Mutating a nanobody against Escherichia coli GspC

The nanobody covered a surface of the type II secretion protein GspC made of two helical stretches, neighboring strands and a loop, where nonpolar side chains lay among polar and charged ones. The structures described here were computed, as was every verdict on whether a mutation helped, hurt or made no difference to binding; none was measured.

Target sequence: MRQALAKDPQKIFNYIQLTPVRKEGIVGYAVKPGADRSLFDVSGFREGDIAIALNQQDFTDPRAMIALMRQLPSMDSIQLTVLRKGARHDISIALR

Starting nanobody: EVQLVESGGGLVQAGGSLRLSCVASGISSSIDMVAWYRQPPGNERDWVATIVEDATDYADSVKGRFTVSRDNAKNTLYLQMNSLEPEDTATYYCWDMNRAIWGQGTLVTVSS

Predicted complex (target, then binder):
Amino acid sequence: MRQALAKDPQKIFNYIQLTPVRKEGIVGYAVKPGADRSLFDVSGFREGDIAIALNQQDFTDPRAMIALMRQLPSMDSIQLTVLRKGARHDISIALR
Amino acid sequence: EVQLVESGGGLVQAGGSLRLSCVASGISSSIDMVAWYRQPPGNERDWVATIVEDATDYADSVKGRFTVSRDNAKNTLYLQMNSLEPEDTATYYCWDMNRAIWGQGTLVTVSS
């Protein structure tokens, strides 16, 4: 996984899919498993989770997604904050 | 079901310009996160540019020469390519990031 993401960071979407949730602009990303569920299943996500922060930065700024794609090759983990039934949960996705 | 179709490729002389289009069909929702990639002959697919909403990012090799834009009314992404060089020769693909869907590609050939 790590070598594949270092070479080709878009492969993260084979494991975790993020679908924009919109009202007036993006308010978060609905989290779904990719074709390879392994990472989703072990990371503590549940259906209906909406990612609202990445590495403690607000995900409503589309530049956060761009920064993630740039940083993925060197990251050891991804820290997400999700809304789940109105409450915040912190999820760590291990890339190593 | 969403399908992406690239167009606008062709033969152009060095220093010239082309505008590529990526049209999404079967859409009930907008194309939110899209990237352009290119595959030079005999090489691996390389990232070119990304657009997320109104934020853009470019590979260093194309920064200042290529511009990505979106027309939401037409569900169309554009890649404006200026000051083309022979090393820009490649098949260009658009990629829908959140749906993980590739287009079929459009060939760009830049002659010296």

Residues are numbered sequentially along each chain, without an antibody numbering scheme. Initially, the nanobody's CDR1 lay by the target's strands, CDR2 ran along the helical stretch from Pro62 to Arg70, and CDR3 reached the target's Gln10, Phe13 and Met69. Each design was compared with its parent, the best sequence up to that point. Mutated residues always belong to the nanobody.

Design 1. Ser30Asp altered a CDR1 serine that only grazed the target's Arg22. Predicted binding was essentially unchanged, and the parent was retained. The aspartate found no lasting partner, although the nanobody's Met33 and Trp102 picked up contacts with the target's Pro20 and Gln10, respectively. Position 30 was probably too peripheral for its new charge to pair with the arginine.

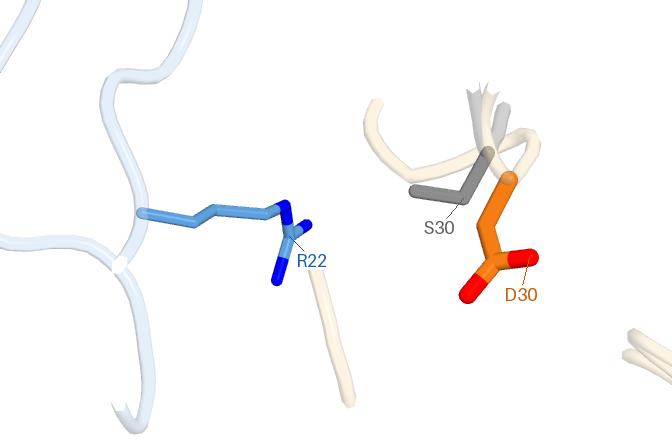
Ser30Asp near the target's Arg22, with the old side chain in gray, the new one in orange and target residues in blue. These views use one predicted model apiece and draw its polar contacts as dashes; a bond that most other predictions lack is treated as absent in the text.

Design 2. Glu53Ala/Asp57Pro replaced two acidic CDR2 residues. Glu53 had formed a salt bridge with the target's Arg22 and touched Ile26 and Pro62, while Asp57 had paired with Arg70 and rested on Ile66. The modelled interaction became much weaker. No reliable binding pose emerged. Lost charge pairs or the backbone restriction imposed by proline could have been responsible, but the two mutations could not be separated.

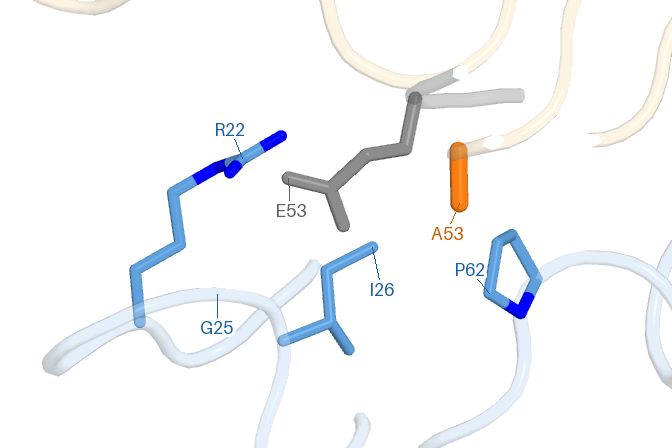
Glu53Ala, overlaid on the parent's pose, with the target's Arg22, Ile26 and Pro62.

Design 3. Ala55Asp put a charge on a CDR2 residue that had packed against the target's Pro62 and Arg63. It was expected to reduce affinity. The complex could not be modelled with confidence. Despite the nearby arginine, a carboxylate may have been poorly suited to lying against the nonpolar proline ring, where it would give up water.

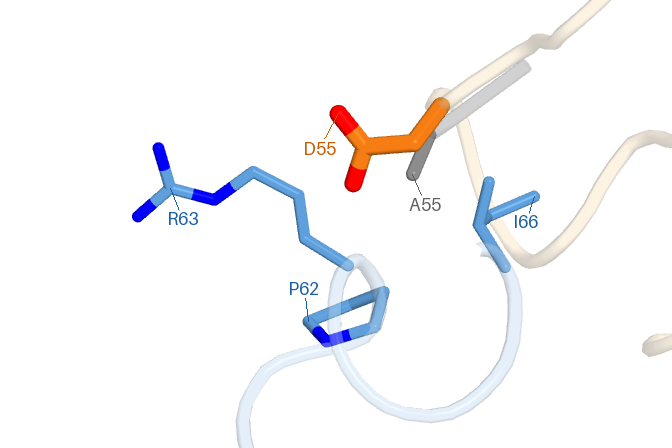
Ala55Asp beside the target's Pro62, Arg63 and Ile66.

Design 4. Asp57Tyr exchanged the aspartate that contacted the target's Ile66 and Arg70 for an aromatic residue. The result was a large predicted loss, with no dependable pose. Because this mutation stood alone, it showed that position 57 was sensitive, presumably to the loss of charge, the added bulk or both.

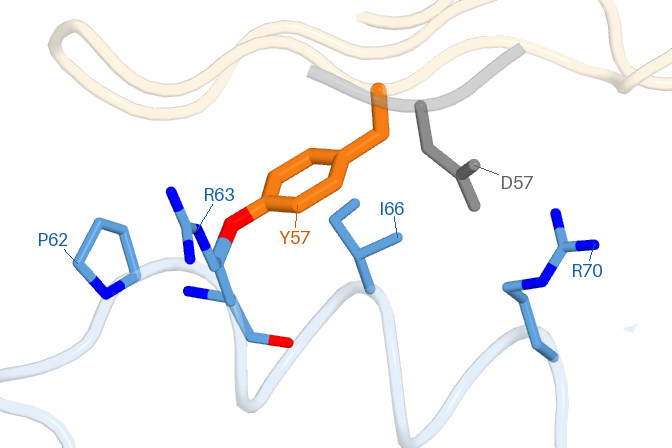
Asp57Tyr with the target's Pro62, Arg63, Ile66 and Arg70.

Design 5. Val52Tyr/Ala100Gly changed a CDR2 valine nestled against the target's Pro62, Met65 and Ile66, together with a CDR3 alanine that had no stable contact. Predicted binding was weaker. Tyr52 kept Met65 and Ile66 but lost Pro62, Gly100 skimmed Gln17, and the nanobody's Asn98 gained a hydrogen bond to the backbone of the target's Leu18. The ring may have fitted less well than valine, though glycine's flexibility could also have carried a cost.

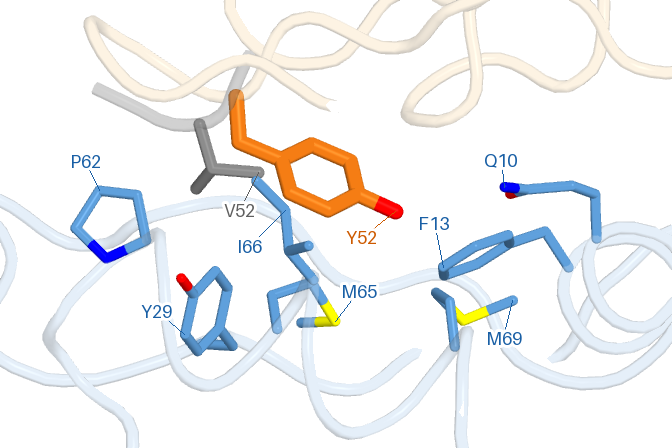
Val52Tyr among the target's Tyr29, Pro62, Met65, Ile66 and Met69.

Design 6. Ser30Thr/Asp57Leu combined a change at the serine bordering the target's Arg22 with a nonpolar replacement for the aspartate on Ile66 and Arg70. The modelled interaction weakened, and the nanobody's placement was uncertain. Leucine cannot form a salt bridge, and position 30 had already tolerated a mutation, so Asp57Leu was the likelier cause.

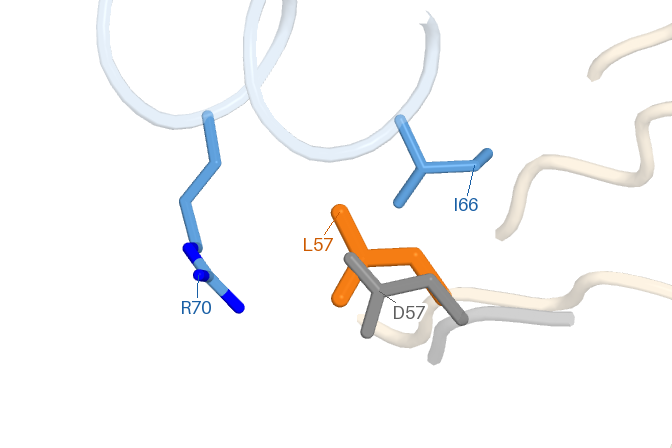
Asp57Leu next to the target's Ile66 and Arg70.

Design 7. Met97Ile introduced a branched side chain in CDR3, where methionine had packed against the target's Phe13 and Met69. This was expected to enhance affinity, and the design became the parent. Isoleucine preserved both contacts. The nanobody's Trp95 now reached Met69 and its Ala100 reached Asn14, while its Tyr37 stopped packing on Gln10. A less flexible hydrophobic residue plausibly seated CDR3 more firmly on this nonpolar patch.

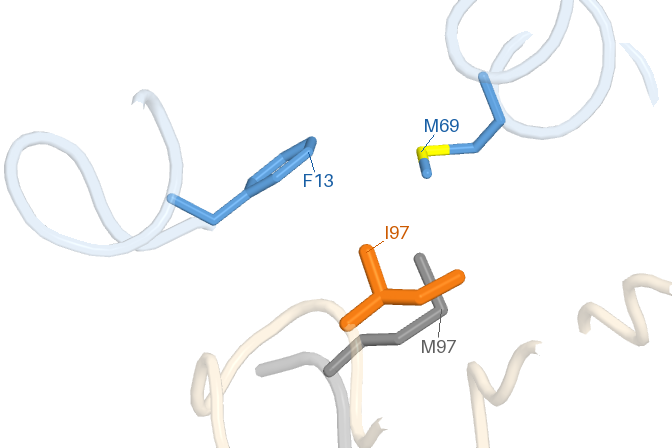
Met97Ile against the target's Phe13 and Met69.

Design 8. Asp32Lys/Asn98Lys placed lysines in CDR1 and CDR3. Asp32 had touched the target's Pro20 and formed a salt bridge with Arg22; Asn98 had brushed the strand from Gln17 to Pro20. Predicted binding fell sharply, and no trustworthy pose was found. Reversing the charge opposite Arg22 probably turned attraction into repulsion, although Lys98 may also have crowded the strand.

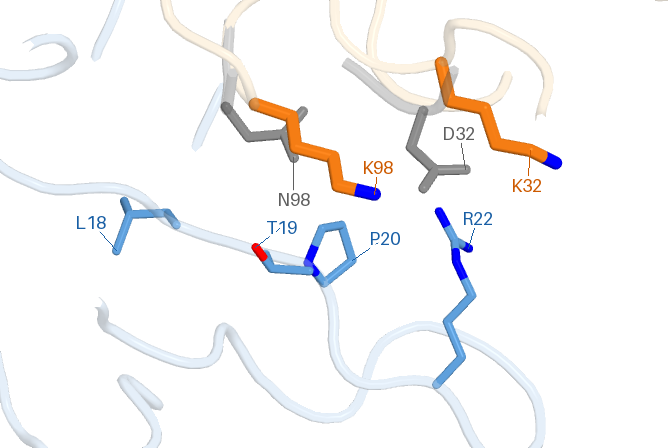
Asp32Lys and Asn98Lys along the target's Leu18, Thr19, Pro20 and Arg22.

Design 9. Asp57Gln/Ala100Leu neutralized the aspartate that met the target's Ile66 and Arg70 and enlarged the alanine now resting on Phe13 and Asn14. A large predicted loss followed. Without a reliable pose, the cause remained open: the missing salt bridge might have sufficed, or leucine might have been too big for its place against the helix.

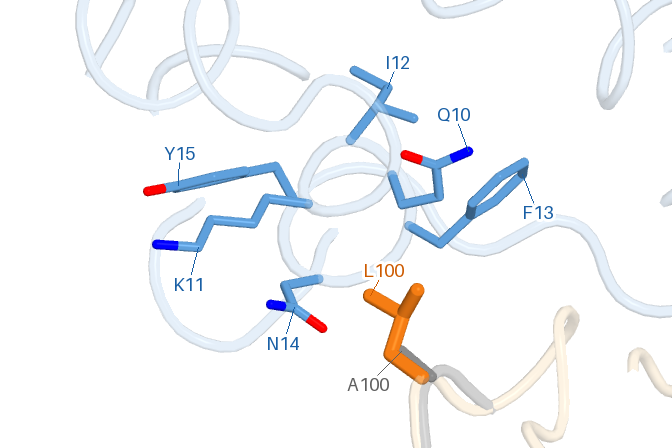
Ala100Leu, overlaid on the parent's pose, with the target's residues Gln10 to Tyr15.

Design 10. Ala55Val/Tyr58Ser altered two CDR2 residues. In this parent, Ala55 touched the target's Pro62, and Tyr58 made a backbone hydrogen bond with Arg70. The modelled interaction grew stronger, and both mutations were carried forward. Val55 reached Ile66 as well as Pro62, and Ser58 kept the hydrogen bond, which needed no particular side chain. Elsewhere on the nanobody, Thr50 gained contact with Met69 and framework Asp60 formed a salt bridge with Arg70, while Tyr37 lost a hydrogen bond to Gln10. Fuller nonpolar packing and the added charge pair could explain the gain, but neither mutation was tested alone.

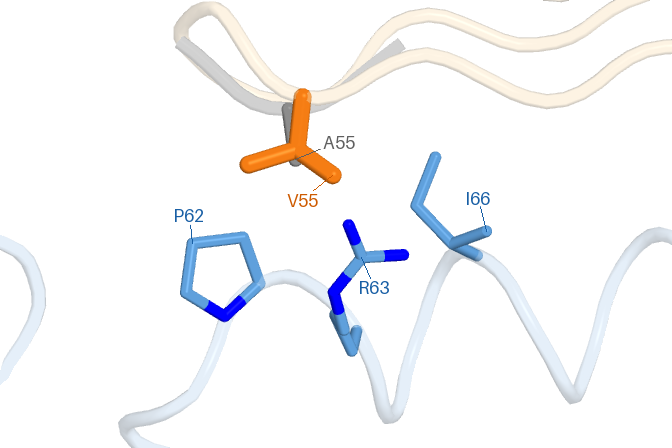
Ala55Val with the target's Pro62, Arg63 and Ile66.

Design 11. Asp57Glu lengthened the side chain contacting the target's Ile66 and Arg70 by one methylene, leaving its charge intact. Predicted binding was much weaker. Glutamate retained both the packing and the salt bridge, and minor contacts appeared elsewhere, but neighboring Ser58 lost its backbone hydrogen bond to Arg70. The longer side chain may have displaced this part of CDR2, suggesting that reach mattered as well as charge.

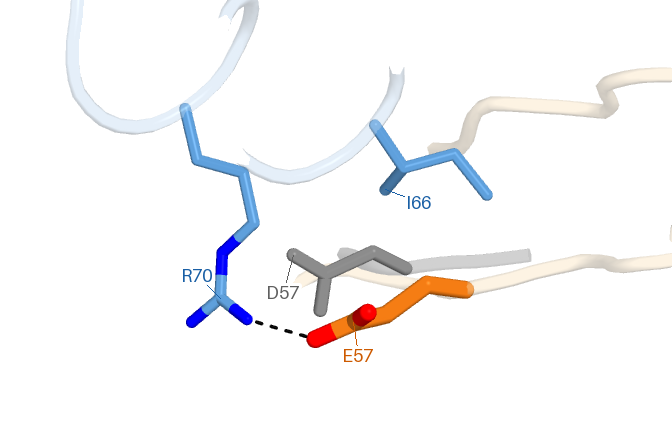
Asp57Glu beside the target's Ile66 and Arg70.

Design 12. Met33Tyr put a phenol ring in CDR1, where methionine had lain against the target's Tyr29 and Met65. It was expected to reduce affinity greatly. The model gave no convincing pose, perhaps because a long, rigid tyrosine could not fit a space to which flexible methionine had adapted.

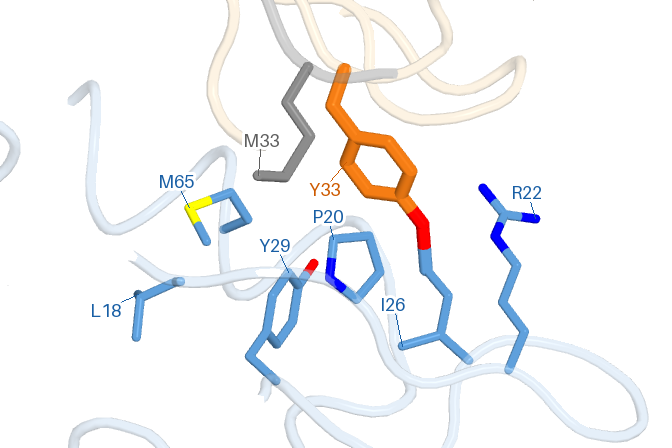
Met33Tyr near the target's Leu18, Pro20, Tyr29 and Met65.

Design 13. Asn98Asp converted an amide to a carboxylate at a position in light contact with the target's Gln17, Leu18 and Pro20. The modelled interaction weakened markedly. Asp98 packed on Pro20, and the nanobody's Glu53 lost contact with Pro62, though its Met33 and Tyr37 gained some packing. These shifts hardly explained so large a loss. Possibly the charge lacked a partner beside the strand, where aspartate could not donate a hydrogen bond as asparagine could.

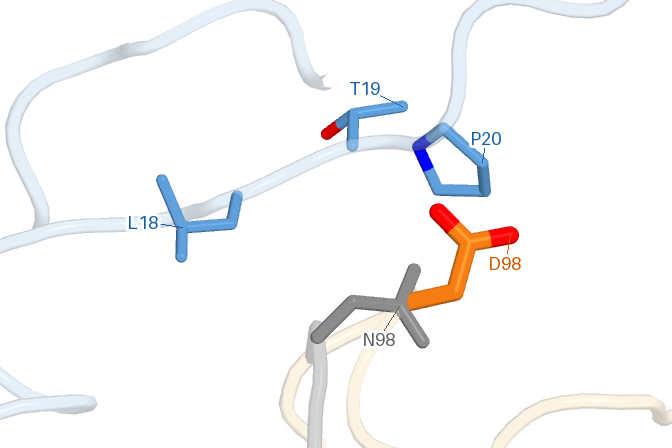
Asn98Asp alongside the target's Leu18, Thr19 and Pro20.

Design 14. Val52Ile/Ser58Trp enlarged both the valine on the target's Pro62, Met65 and Ile66 and the serine whose backbone bonded to Arg70. The predicted loss was large. Both new residues kept those contacts, but the nanobody's Met33, Trp47 and Thr50 parted from Met65, Arg70 and Ile66, respectively. Its Met33 gained Pro20, and its Tyr37 gained Asp8. Extra bulk at either position may have shifted the nanobody on the helix.

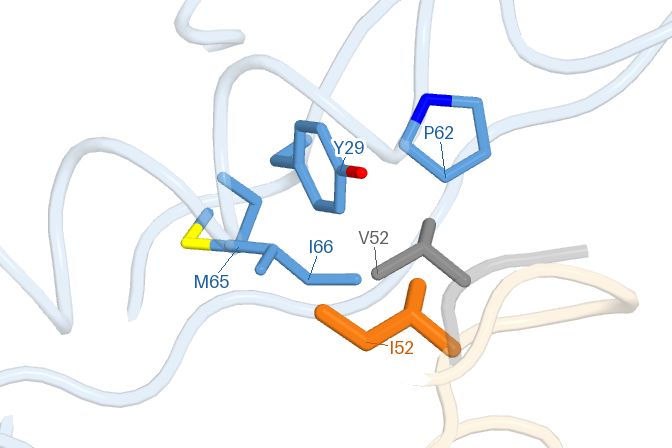
Val52Ile with the target's Tyr29, Pro62, Met65 and Ile66.

Design 15. Val55Leu/Asp57Gly lengthened the residue touching the target's Pro62 and Ile66 and removed the side chain that met Ile66 and Arg70. Predicted binding was far weaker. Leu55 retained only Pro62, and Gly57 made only glancing contact. The nanobody's Val52 also lost Ile66, its Glu53 lost Pro62 and its Asp60 no longer paired with Arg70. CDR2 seemed to have loosened from the helix, and new packing by framework Tyr37 and Trp47 did not compensate.

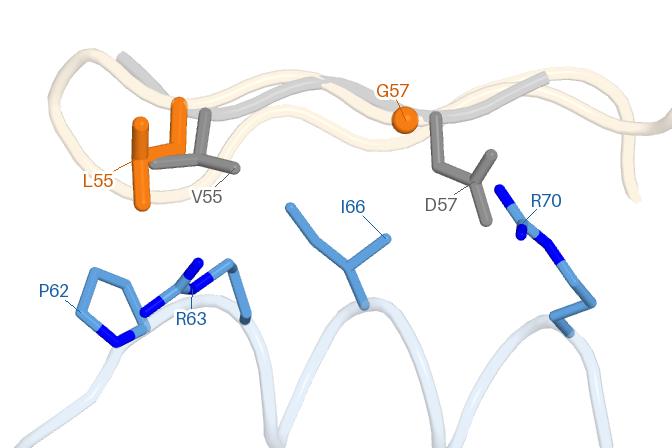
Val55Leu and Asp57Gly against the target's Pro62, Arg63, Ile66 and Arg70.

Design 16. Thr50Val/Asp57Gly again removed the aspartate on the target's Ile66 and Arg70, this time also swapping a hydroxyl for a methyl in the CDR2 threonine that touched Ile66 and Met69. The modelled interaction became much weaker. Val50 kept only Ile66, Gly57 made no salt bridge, and the nanobody's Val52 and Ala100 lost Ile66 and Phe13, respectively. The resemblance to design 15 pointed toward the shared glycine, leaving the effect of Val50 uncertain.

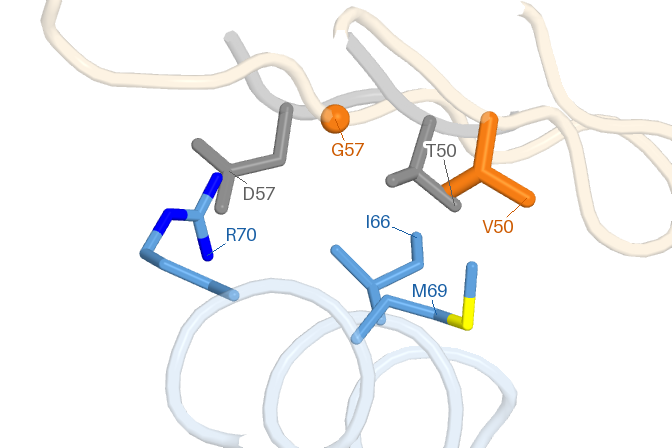
Thr50Val and Asp57Gly with the target's Ile66, Met69 and Arg70.

Design 17. Met33His placed an imidazole ring where methionine had packed against the target's Tyr29 and Met65. The result was a predicted gain, and this design became the parent. His33 kept both contacts and added a hydrogen bond to Tyr29, while the nanobody's Asn98 bonded to the backbone of the target's Leu18. Histidine apparently offered a well-placed polar group on a ring compact enough to fit where tyrosine had not.

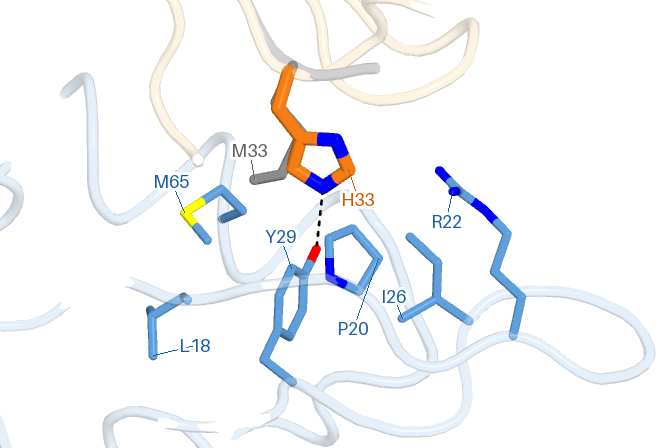
Met33His near the target's Leu18, Pro20, Tyr29 and Met65.

Design 18. Ser28Gly/Glu53Gln changed a CDR1 serine with no stable target contact and neutralized the glutamate that paired with the target's Arg22 and touched Ile26 and Pro62. Predicted binding was stronger, and both mutations were kept. Gly28 made no lasting contact, Gln53 touched only Ile26, and His33 lost its packing on Met65. The contacts did not explain the gain, which could have come from either mutation. The salt bridge at position 53 was evidently dispensable, perhaps because the nanobody's Asp32 still paired with Arg22.

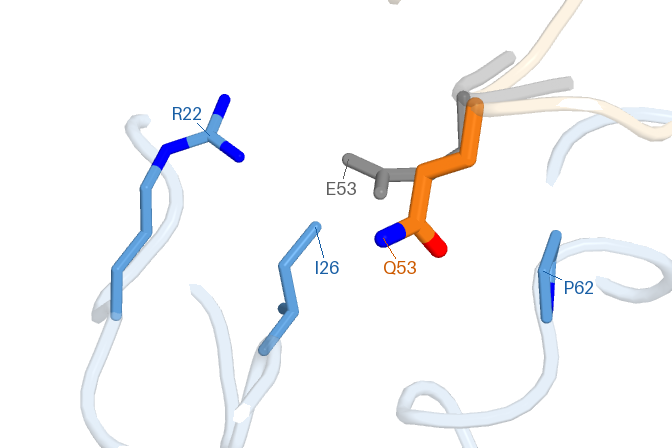
Glu53Gln beside the target's Arg22, Ile26 and Pro62.

Design 19. His33Leu/Asp57Gln replaced the histidine that packed on and hydrogen-bonded to the target's Tyr29, along with the aspartate on Ile66 and Arg70. The pair was expected to reduce affinity substantially. Leu33 packed against Pro20, Tyr29 and Met69 without the hydrogen bond, and Gln57 kept only Ile66. The nanobody's Ser58 and Asp60 also lost their bonds to Arg70, while its Tyr37 rearranged to make new hydrogen bonds and reach Pro73. Losing polar interactions at both sites probably outweighed the added contacts.

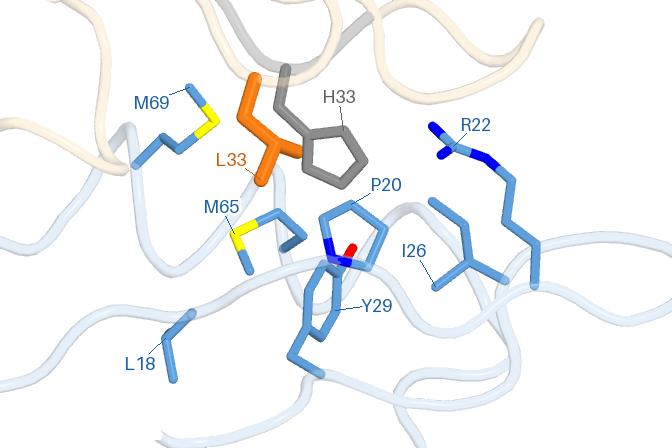
His33Leu among the target's Pro20, Tyr29, Met65 and Met69.

The best sequence overall was design 18, which carried Ser28Gly/Met33His/Glu53Gln/Ala55Val/Tyr58Ser/Met97Ile. Its predicted binding was far stronger than that of the starting nanobody, and its interface was modelled with confidence.

Final nanobody: EVQLVESGGGLVQAGGSLRLSCVASGIGSSIDHVAWYRQPPGNERDWVATIVQDVTDSADSVKGRFTVSRDNAKNTLYLQMNSLEPEDTATYYCWDINRAIWGQGTLVTVSS

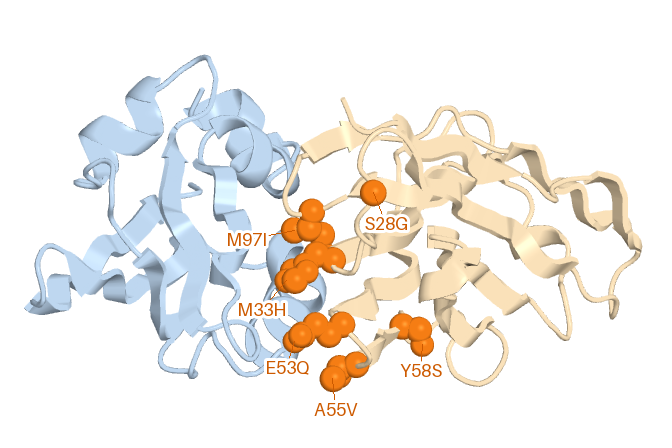
The final complex, with GspC in pale blue, the nanobody in pale orange and the side chains that differ from the start as orange spheres.

Against this surface, the predictions favored a short acidic side chain at nanobody position 57, facing the target's Arg70 and supported by Asp60 and the backbone of residue 58. Every design that replaced Asp57 had weaker predicted binding, even with glutamate. The target's nonpolar patch of Phe13, Pro62, Met65, Ile66 and Met69 was best matched by compact branched residues: Ile97, Val52 and Val55, with Thr50 and Trp95 alongside. Near the strands, the predictions favored His33 as a hydrogen-bonding partner for the target's Tyr29 and neutral Asn98 beside the backbone of Leu18. The best design also kept Asp32 opposite the target's Arg22, whereas position 53 needed no charge.

The models argued against aspartate at nanobody positions 55 and 98 and tyrosine at 33. With less certainty, because the mutations came in pairs, they also disfavored lysine at 32 or 98 and larger side chains in place of Val52, Val55, Ser58 or Ala100.